Mutating a minibinder against the ATP synthase epsilon chain

The target is the ATP synthase epsilon chain from Myxococcales.

Target sequence: MNELRLRVITPTRELALDDVLHLRFEADDGARGVMPGHERATDQLREGAVYVRTRAGEVQREQFVATEGGIAVIGPREVVLVSSWAERADEVSALAELVRARETRREAIDRAAKALGRQRETALRRALTKLKREVSW

Starting binder: SSEEEYVILEDENGNIYVLEKLPFKNAELAKKYLDVIKPYAEDSDDPGLKVILDYIQKKLEELKKKEAEAA

A model of the two together, with the target as the first chain:
Amino acid sequence: MNELRLRVITPTRELALDDVLHLRFEADDGARGVMPGHERATDQLREGAVYVRTRAGEVQREQFVATEGGIAVIGPREVVLVSSWAERADEVSALAELVRARETRREAIDRAAKALGRQRETALRRALTKLKREVSW
Amino acid sequence: SSEEEYVILEDENGNIYVLEKLPFKNAELAKKYLDVIKPYAEDSDDPGLKVILDYIQKKLEELKKKEAEAA
Repeated sequence: MNELRLRVITPTRELALDDVLHLRFEADDGARGVMPGHERATDQLREGAVYVRTRAGEVQREQFVATEGGIAVIGPREVVLVSSWAERADEVSALAELVRARETRREAIDRAAKALGRQRETALRRALTKLKREVSW
Repeated sequence: SSEEEYVILEDENGNIYVLEKLPFKNAELAKKYLDVIKPYAEDSDDPGLKVILDYIQKKLEELKKKEAEAA
């Protein structure tokens, strides 16, 4: 009877999916599955597709959310994902073209960092990597 | 090519960070984004995290000012 909501926050928009039965994403330490009632946790969200199954009346619906990684904040009734970019699709194949366009953008950042003898930083990846090591739960 | 896809930030020690530009659409999104990450980053002594948080905070204030003037 518990309901789970998924929120995905990016600089350009917030996506919300209600009545989530199950979601799965890649974390640094492997795949993470979340259902209503999951204990509270914070994970690194790896770049890639998030699988989401929702209830729509008596029918279940599969959806996919592509992200560029970030932070997943998990609670018993809500999961919040924070990423620099995200898109939702009904089919994983529809995300491939959108992801490729984002890769071109990231290549420009990588070139600039390389020219400075540095590596590209993302606020979310850097923060999450440090946070996971400092948080003892 | 000459694209504005990134920002270069410097901490108080002279370290350079090449950060993906975060084109926040409005103050509401910037605040939501910041509110999720801020509790975890503020307990860190990593100077890079402080620079990045400051960058996002400045973007939020910039957007608040813009929205107040447009209203």

All structures and effects on binding here are a prediction model's presumably reasonable guesses, and none has been measured.

1. Pro39 to Val, in the binder's first helix, ranks higher than the starting design. Proline has no steady partner, whereas valine meets target Val73, plausibly extending a hydrophobic patch. The binder also shifts, bringing its Val36 against that same residue and losing a backbone hydrogen bond to target Glu121, so the gain may not be purely local. This variant becomes the parent, the running best on which further mutations are made.

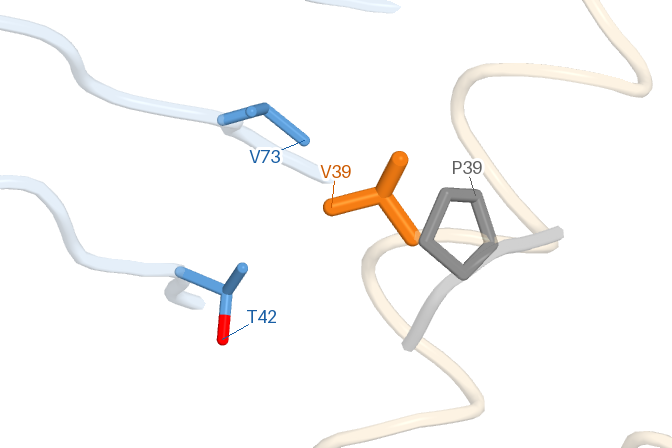
Pro39 to Val near target Thr42 and Val73, with the old binder laid onto the new pose, the old side chain gray, the new one orange and target residues blue. Throughout, dashed lines are the polar contacts of just the one model drawn; the text follows the consensus of the predictions, so the two can differ.

2. Ile52 to Tyr, in the second helix, scores about level with the parent. Neither side chain holds a steady contact with the target, so the ring apparently has nothing to add. Ile52 stays.

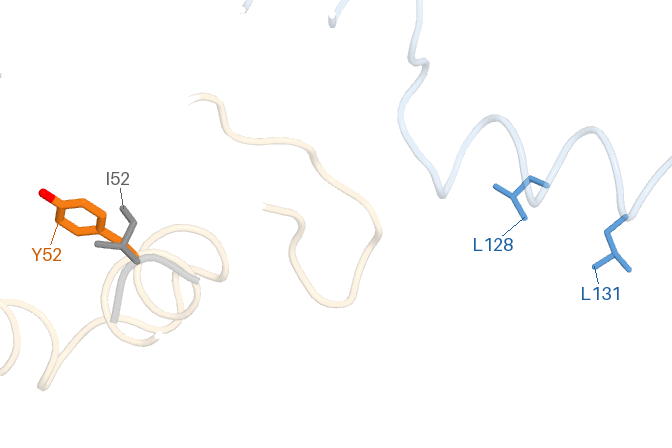
Ile52 to Tyr, with target Leu128 and Leu131.

3. Val18 to Ala, Pro23 to Phe and Asp43 to Gly together rank far lower. In the parent, Val18 on the second strand meets target Ala113, loop residue Pro23 meets target Pro11, and Asp43 in the first helix grazes target Thr42. The variant cannot be placed reliably. Lost nonpolar surface, a crowded loop or a helix loosened by glycine could each contribute.

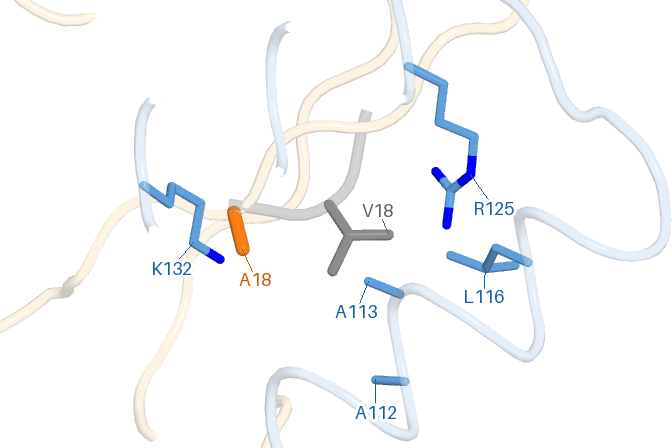
Val18 to Ala, overlaid on the parent's pose, near target Ala112, Ala113 and Leu116.

4. Asp43 to Lys leaves the ranking essentially unchanged. Lysine only brushes target Thr42, as aspartate does, which suggests that the sign of the charge matters little here. The parent is retained.

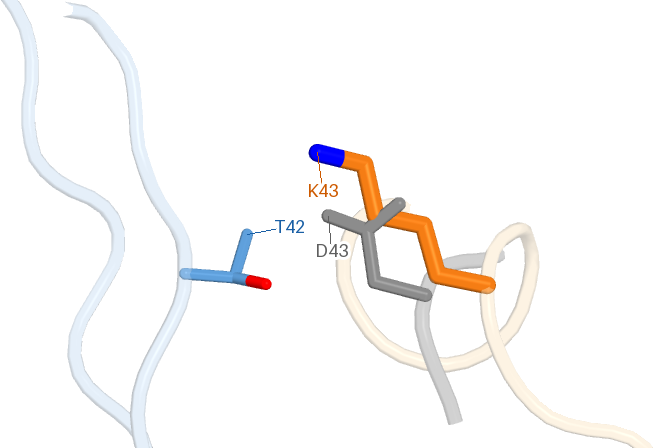
Asp43 to Lys beside target Thr42.

5. With Glu20 to Trp, Lys25 to Phe and Leu29 to Glu, the design scores far below the parent. Binder Glu20 had a salt bridge to target Arg105, Lys25 a backbone hydrogen bond to target Pro11, and Leu29 contacts with target Thr12 and Arg13. No dependable pose emerges, so the effects of the two bulky rings and the new charge cannot be separated.

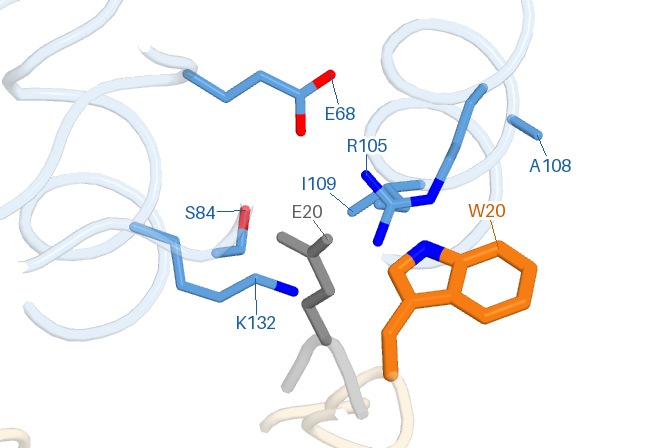
Glu20 to Trp, overlaid on the parent's pose, near target Ser84, Arg105 and Ile109.

6. Asp11 to Trp, Val18 to Asp, Tyr40 to Lys and Pro47 to Lys rank lower as a set. Asp18 loses valine's contact with target Ala113, and a carboxylate probably suits that nonpolar spot poorly. Lys40 lies against target Thr42 and Ile71 but lacks tyrosine's hydrogen bond to target Gln44. Binder positions 11 and 47 have no steady partners before or after. The pose also moves, so no single cause is established.

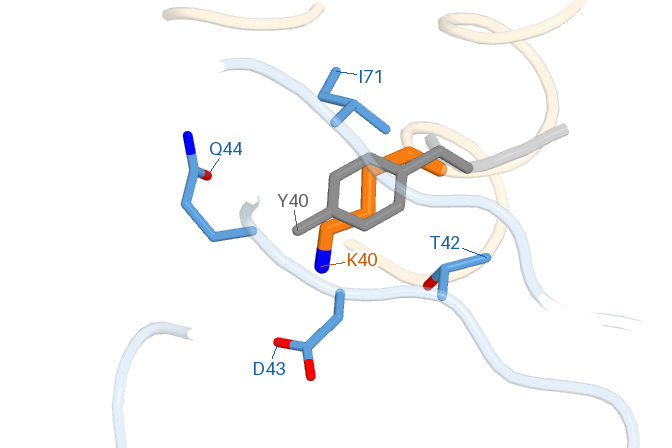
Tyr40 to Lys near target Thr42, Gln44 and Ile71, with the old binder laid onto the new pose.

7. Lys32 to Arg, in the first helix, roughly ties with the parent. Although the pose shifts, arginine does the same job: it rests against target Ile9, forms a salt bridge with target Glu14 and sits near the like charge of target Arg7. Either cation seems to serve, and lysine stays.

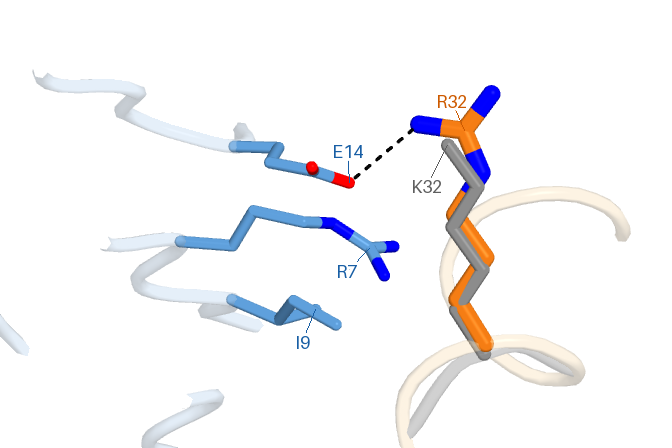
Lys32 to Arg among target Arg7, Ile9 and Glu14.

8. Glu5 to Tyr, Val18 to Ile and Glu20 to Pro together score above the parent. Tyr5 gives up a salt bridge to target Arg105 and lies along the target helix at Thr104, Arg105 and Ala108. The larger Ile18 reaches target Ala112 and Leu116 as well as Ala113. Pro20 touches target Ser84 and Ile109, dropping another salt bridge to Arg105 but also a possible repulsion from target Glu68. Nonpolar coverage appears to suit this helix, though no mutation is tested alone. All three are carried forward.

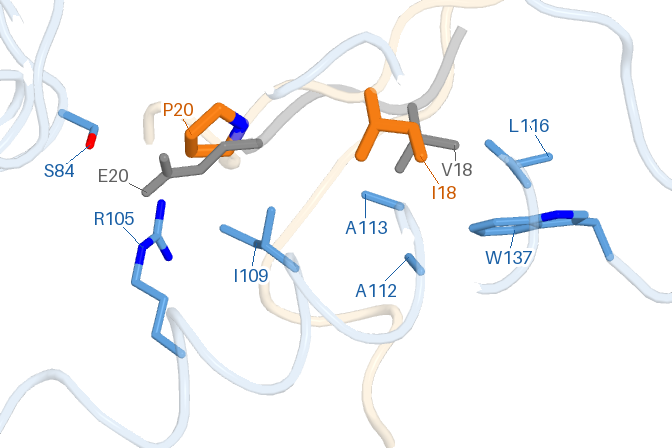
Val18 to Ile and Glu20 to Pro, with target Ser84, Ile109, Ala112, Ala113 and Leu116.

9. Ser2 to Ala, Ile37 to Leu and Asp43 to Leu rank below the new parent. Each gains contact locally: Ala2 with target Ala113, Leu37 with target Ile71 and Val82, and Leu43 with target Thr42. However, the binder shifts, its Tyr5 leaving target Ala108 and its Tyr6 and Ile18 leaving target Ala112. Those losses may outweigh the gains.

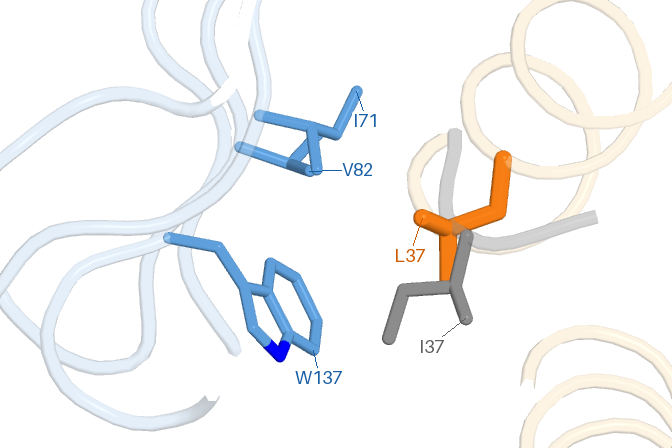
Ile37 to Leu beside target Ile71 and Val82.

10. Combining Ser2 to Asp, Ile8 to Phe, Phe24 to Met and Asp46 to Tyr ranks far lower. Of the residues replaced, only Phe24 has a firm contact, with target Pro11. Aromatic rings stack well on proline, so losing this one may hurt, but the variant's placement is too uncertain to tell.

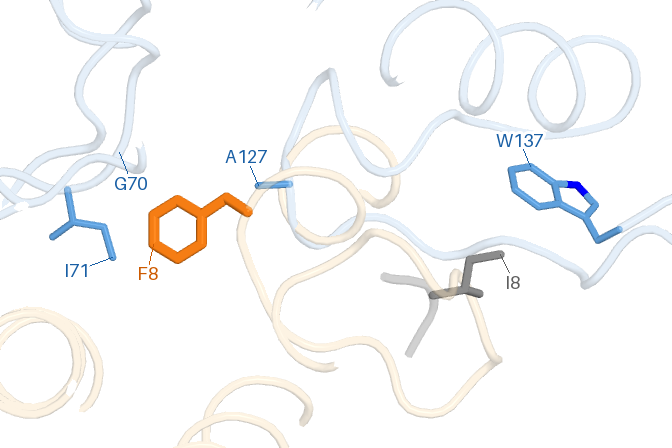
Ile8 to Phe, overlaid on the parent's pose, with target Gly70, Ile71, Ala127 and Trp137.

11. Asn15 to Asp, Lys21 to Tyr and Phe24 to Trp score far below the parent. Trp24 still meets target Pro11, position 15 remains without a steady partner, and Tyr21 loses lysine's glancing contact with target Arg105. In the shifted pose, binder Tyr5 leaves target Arg105 and Ala108, while binder Tyr6 trades target Ala112 for Ala113 and a hydrogen bond to Asp110. The larger ring at 24 might drive this movement, but it is not isolated.

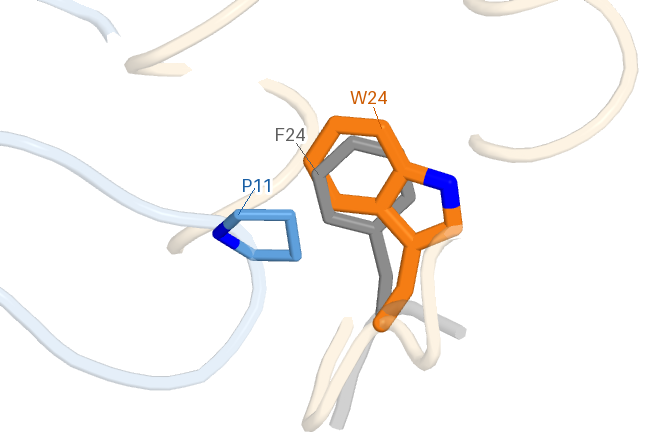
Phe24 to Trp at target Pro11, with the old binder laid onto the new pose.

12. Tyr17 to Gly, Phe24 to Glu and Leu29 to Ala drop the design far down the ranking. No trustworthy pose is found. The step strips hydrophobic side chains from the target's Pro11 to Arg13 stretch, and glycine may also destabilize the binder's second strand.

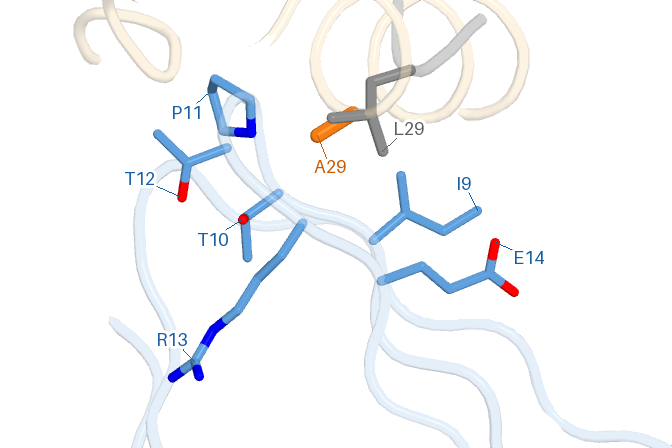
Leu29 to Ala, overlaid on the parent's pose, beside target Ile9 through Glu14.

13. The variant with Leu19 to Val, Leu29 to Trp, Val36 to Ala and Tyr40 to Phe ranks far lower. Its position on the target is unresolved. Alanine probably cannot cover target Val73, Val80 and Val82 as Val36 does, and tryptophan may crowd target Thr12 and Arg13. Phe40 lacks the hydroxyl of a tyrosine that hydrogen-bonded to target Gln44, while Leu19 had no steady contact to lose.

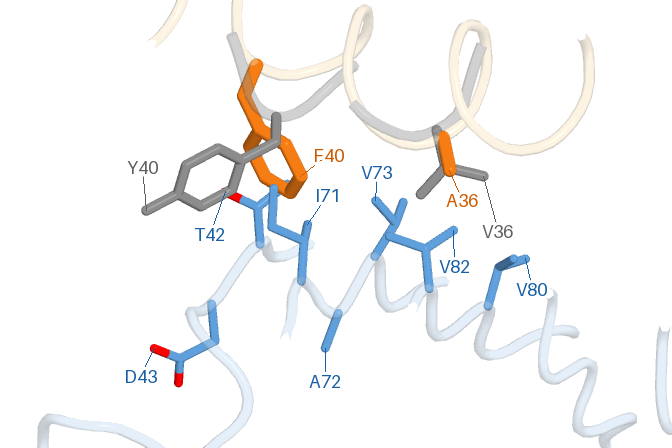
Tyr40 to Phe and Val36 to Ala, overlaid on the parent's pose, near target Ile71, Val73, Val80 and Val82.

14. Tyr6 to Glu, Leu22 to Thr, Phe24 to Gly and Asp43 to Tyr score far below the parent. There is no credible pose to inspect. In the parent, Tyr6 covers target Ile109 and Ala112, Leu22 and Phe24 share target Pro11, and the binder's Asp43 is peripheral. Losing nonpolar cover at two patches is a likely explanation.

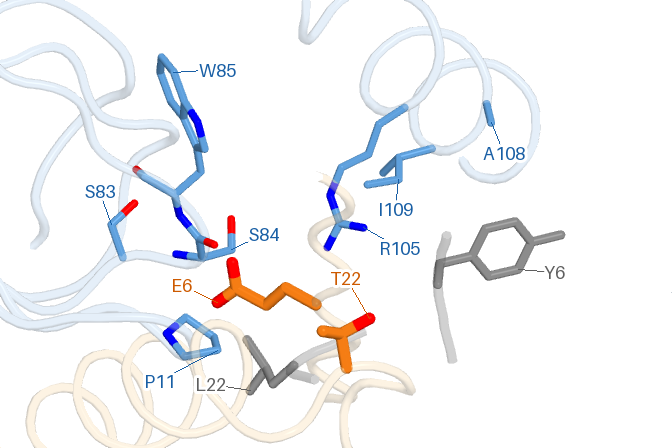
Tyr6 to Glu and Leu22 to Thr, overlaid on the parent's pose, near target Pro11, Ser84 and Ile109.

15. Tyr17 to Glu, on its own, ranks far lower. Neither residue touches the target steadily, so direct contacts do not explain this. The pose shifts, and binder Tyr5 and Tyr6 lose contacts with target Arg105, Ala108 and Ile109. Tyr17 perhaps supports the fold that presents those rings.

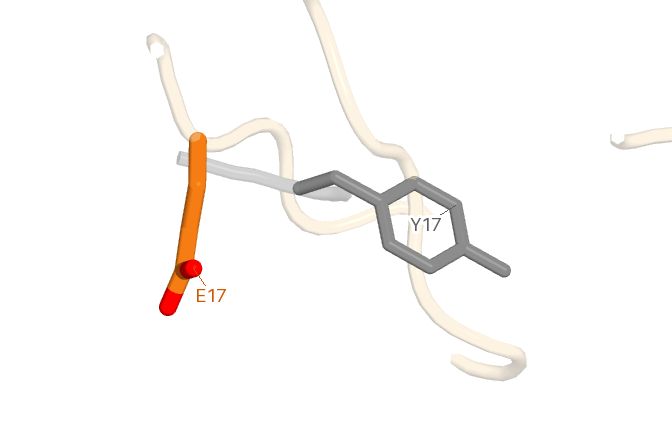
Tyr17 to Glu, with the old binder laid onto the new pose and no target residue near enough to draw.

16. Ile16 to Met, Pro23 to Asp, Tyr40 to Ala and Asp43 to Leu together rank higher. Met16 reaches target Leu116, where isoleucine had no steady contact, and Leu43 settles against target Ala41 and Thr42. These gains may offset the losses: Asp23 only skims target Pro11, and Ala40 gives up the hydrogen bond to target Gln44 and most of tyrosine's packing. Leu43 also appears in step 9, so it does not guarantee a gain. All four mutations are kept.

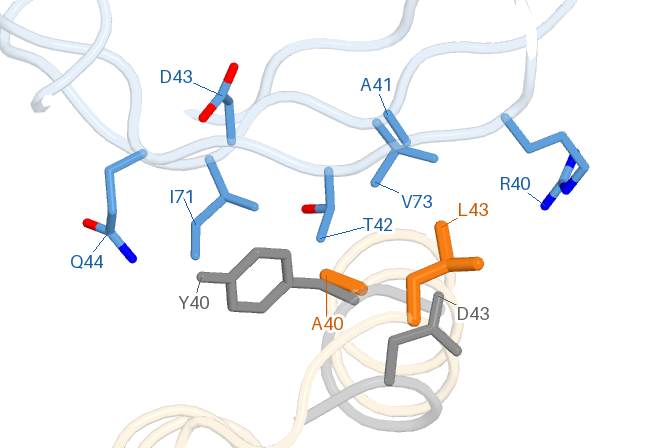
Binder mutations Tyr40 to Ala and Asp43 to Leu, near target Ala41, Thr42, Gln44 and Ile71.

The best design combines steps 1, 8 and 16. It ranks far above the start and has a confidently predicted interface.

Final binder: SSEEYYVILEDENGNMYILPKLDFKNAELAKKYLDVIKVAAELSDDPGLKVILDYIQKKLEELKKKEAEAA

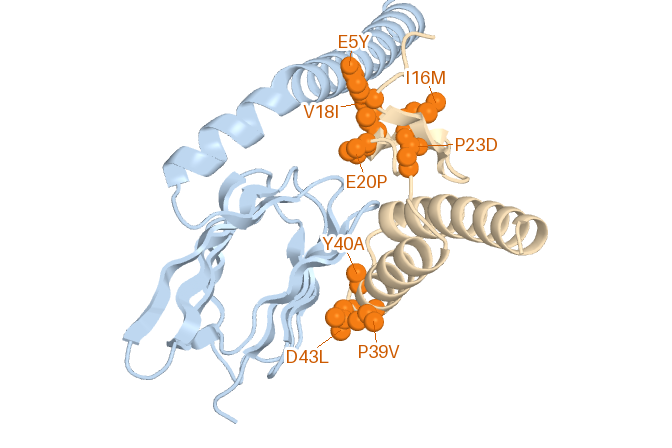
The final complex, with the target pale blue, the binder pale orange and side chains that differ from the start as orange spheres.

The predictions favor a largely nonpolar binder face. Along the target helix from Thr104 to Leu116, that means aromatic rings at binder positions 5 and 6, with Met16, Ile18 and Pro20 alongside. Around target Pro11 to Arg13, they favor binder Leu22, Phe24 and Leu29, plus a backbone hydrogen bond from position 25. The target strands carrying Ile9, Thr42, Ile71, Val73 and Val82 take binder Tyr33 and aliphatic side chains at 36, 37, 39, 43 and 49, while Lys or Arg at 32 pairs with target Glu14. Of the gains, only Val39 is isolated.

For predicted binding, avoid glutamate in place of binder Tyr17, even though it has no steady target contact. Shrinking or charging position 18 and replacing Phe24 or Leu29 also look unfavorable, although that evidence comes entirely from combined mutations.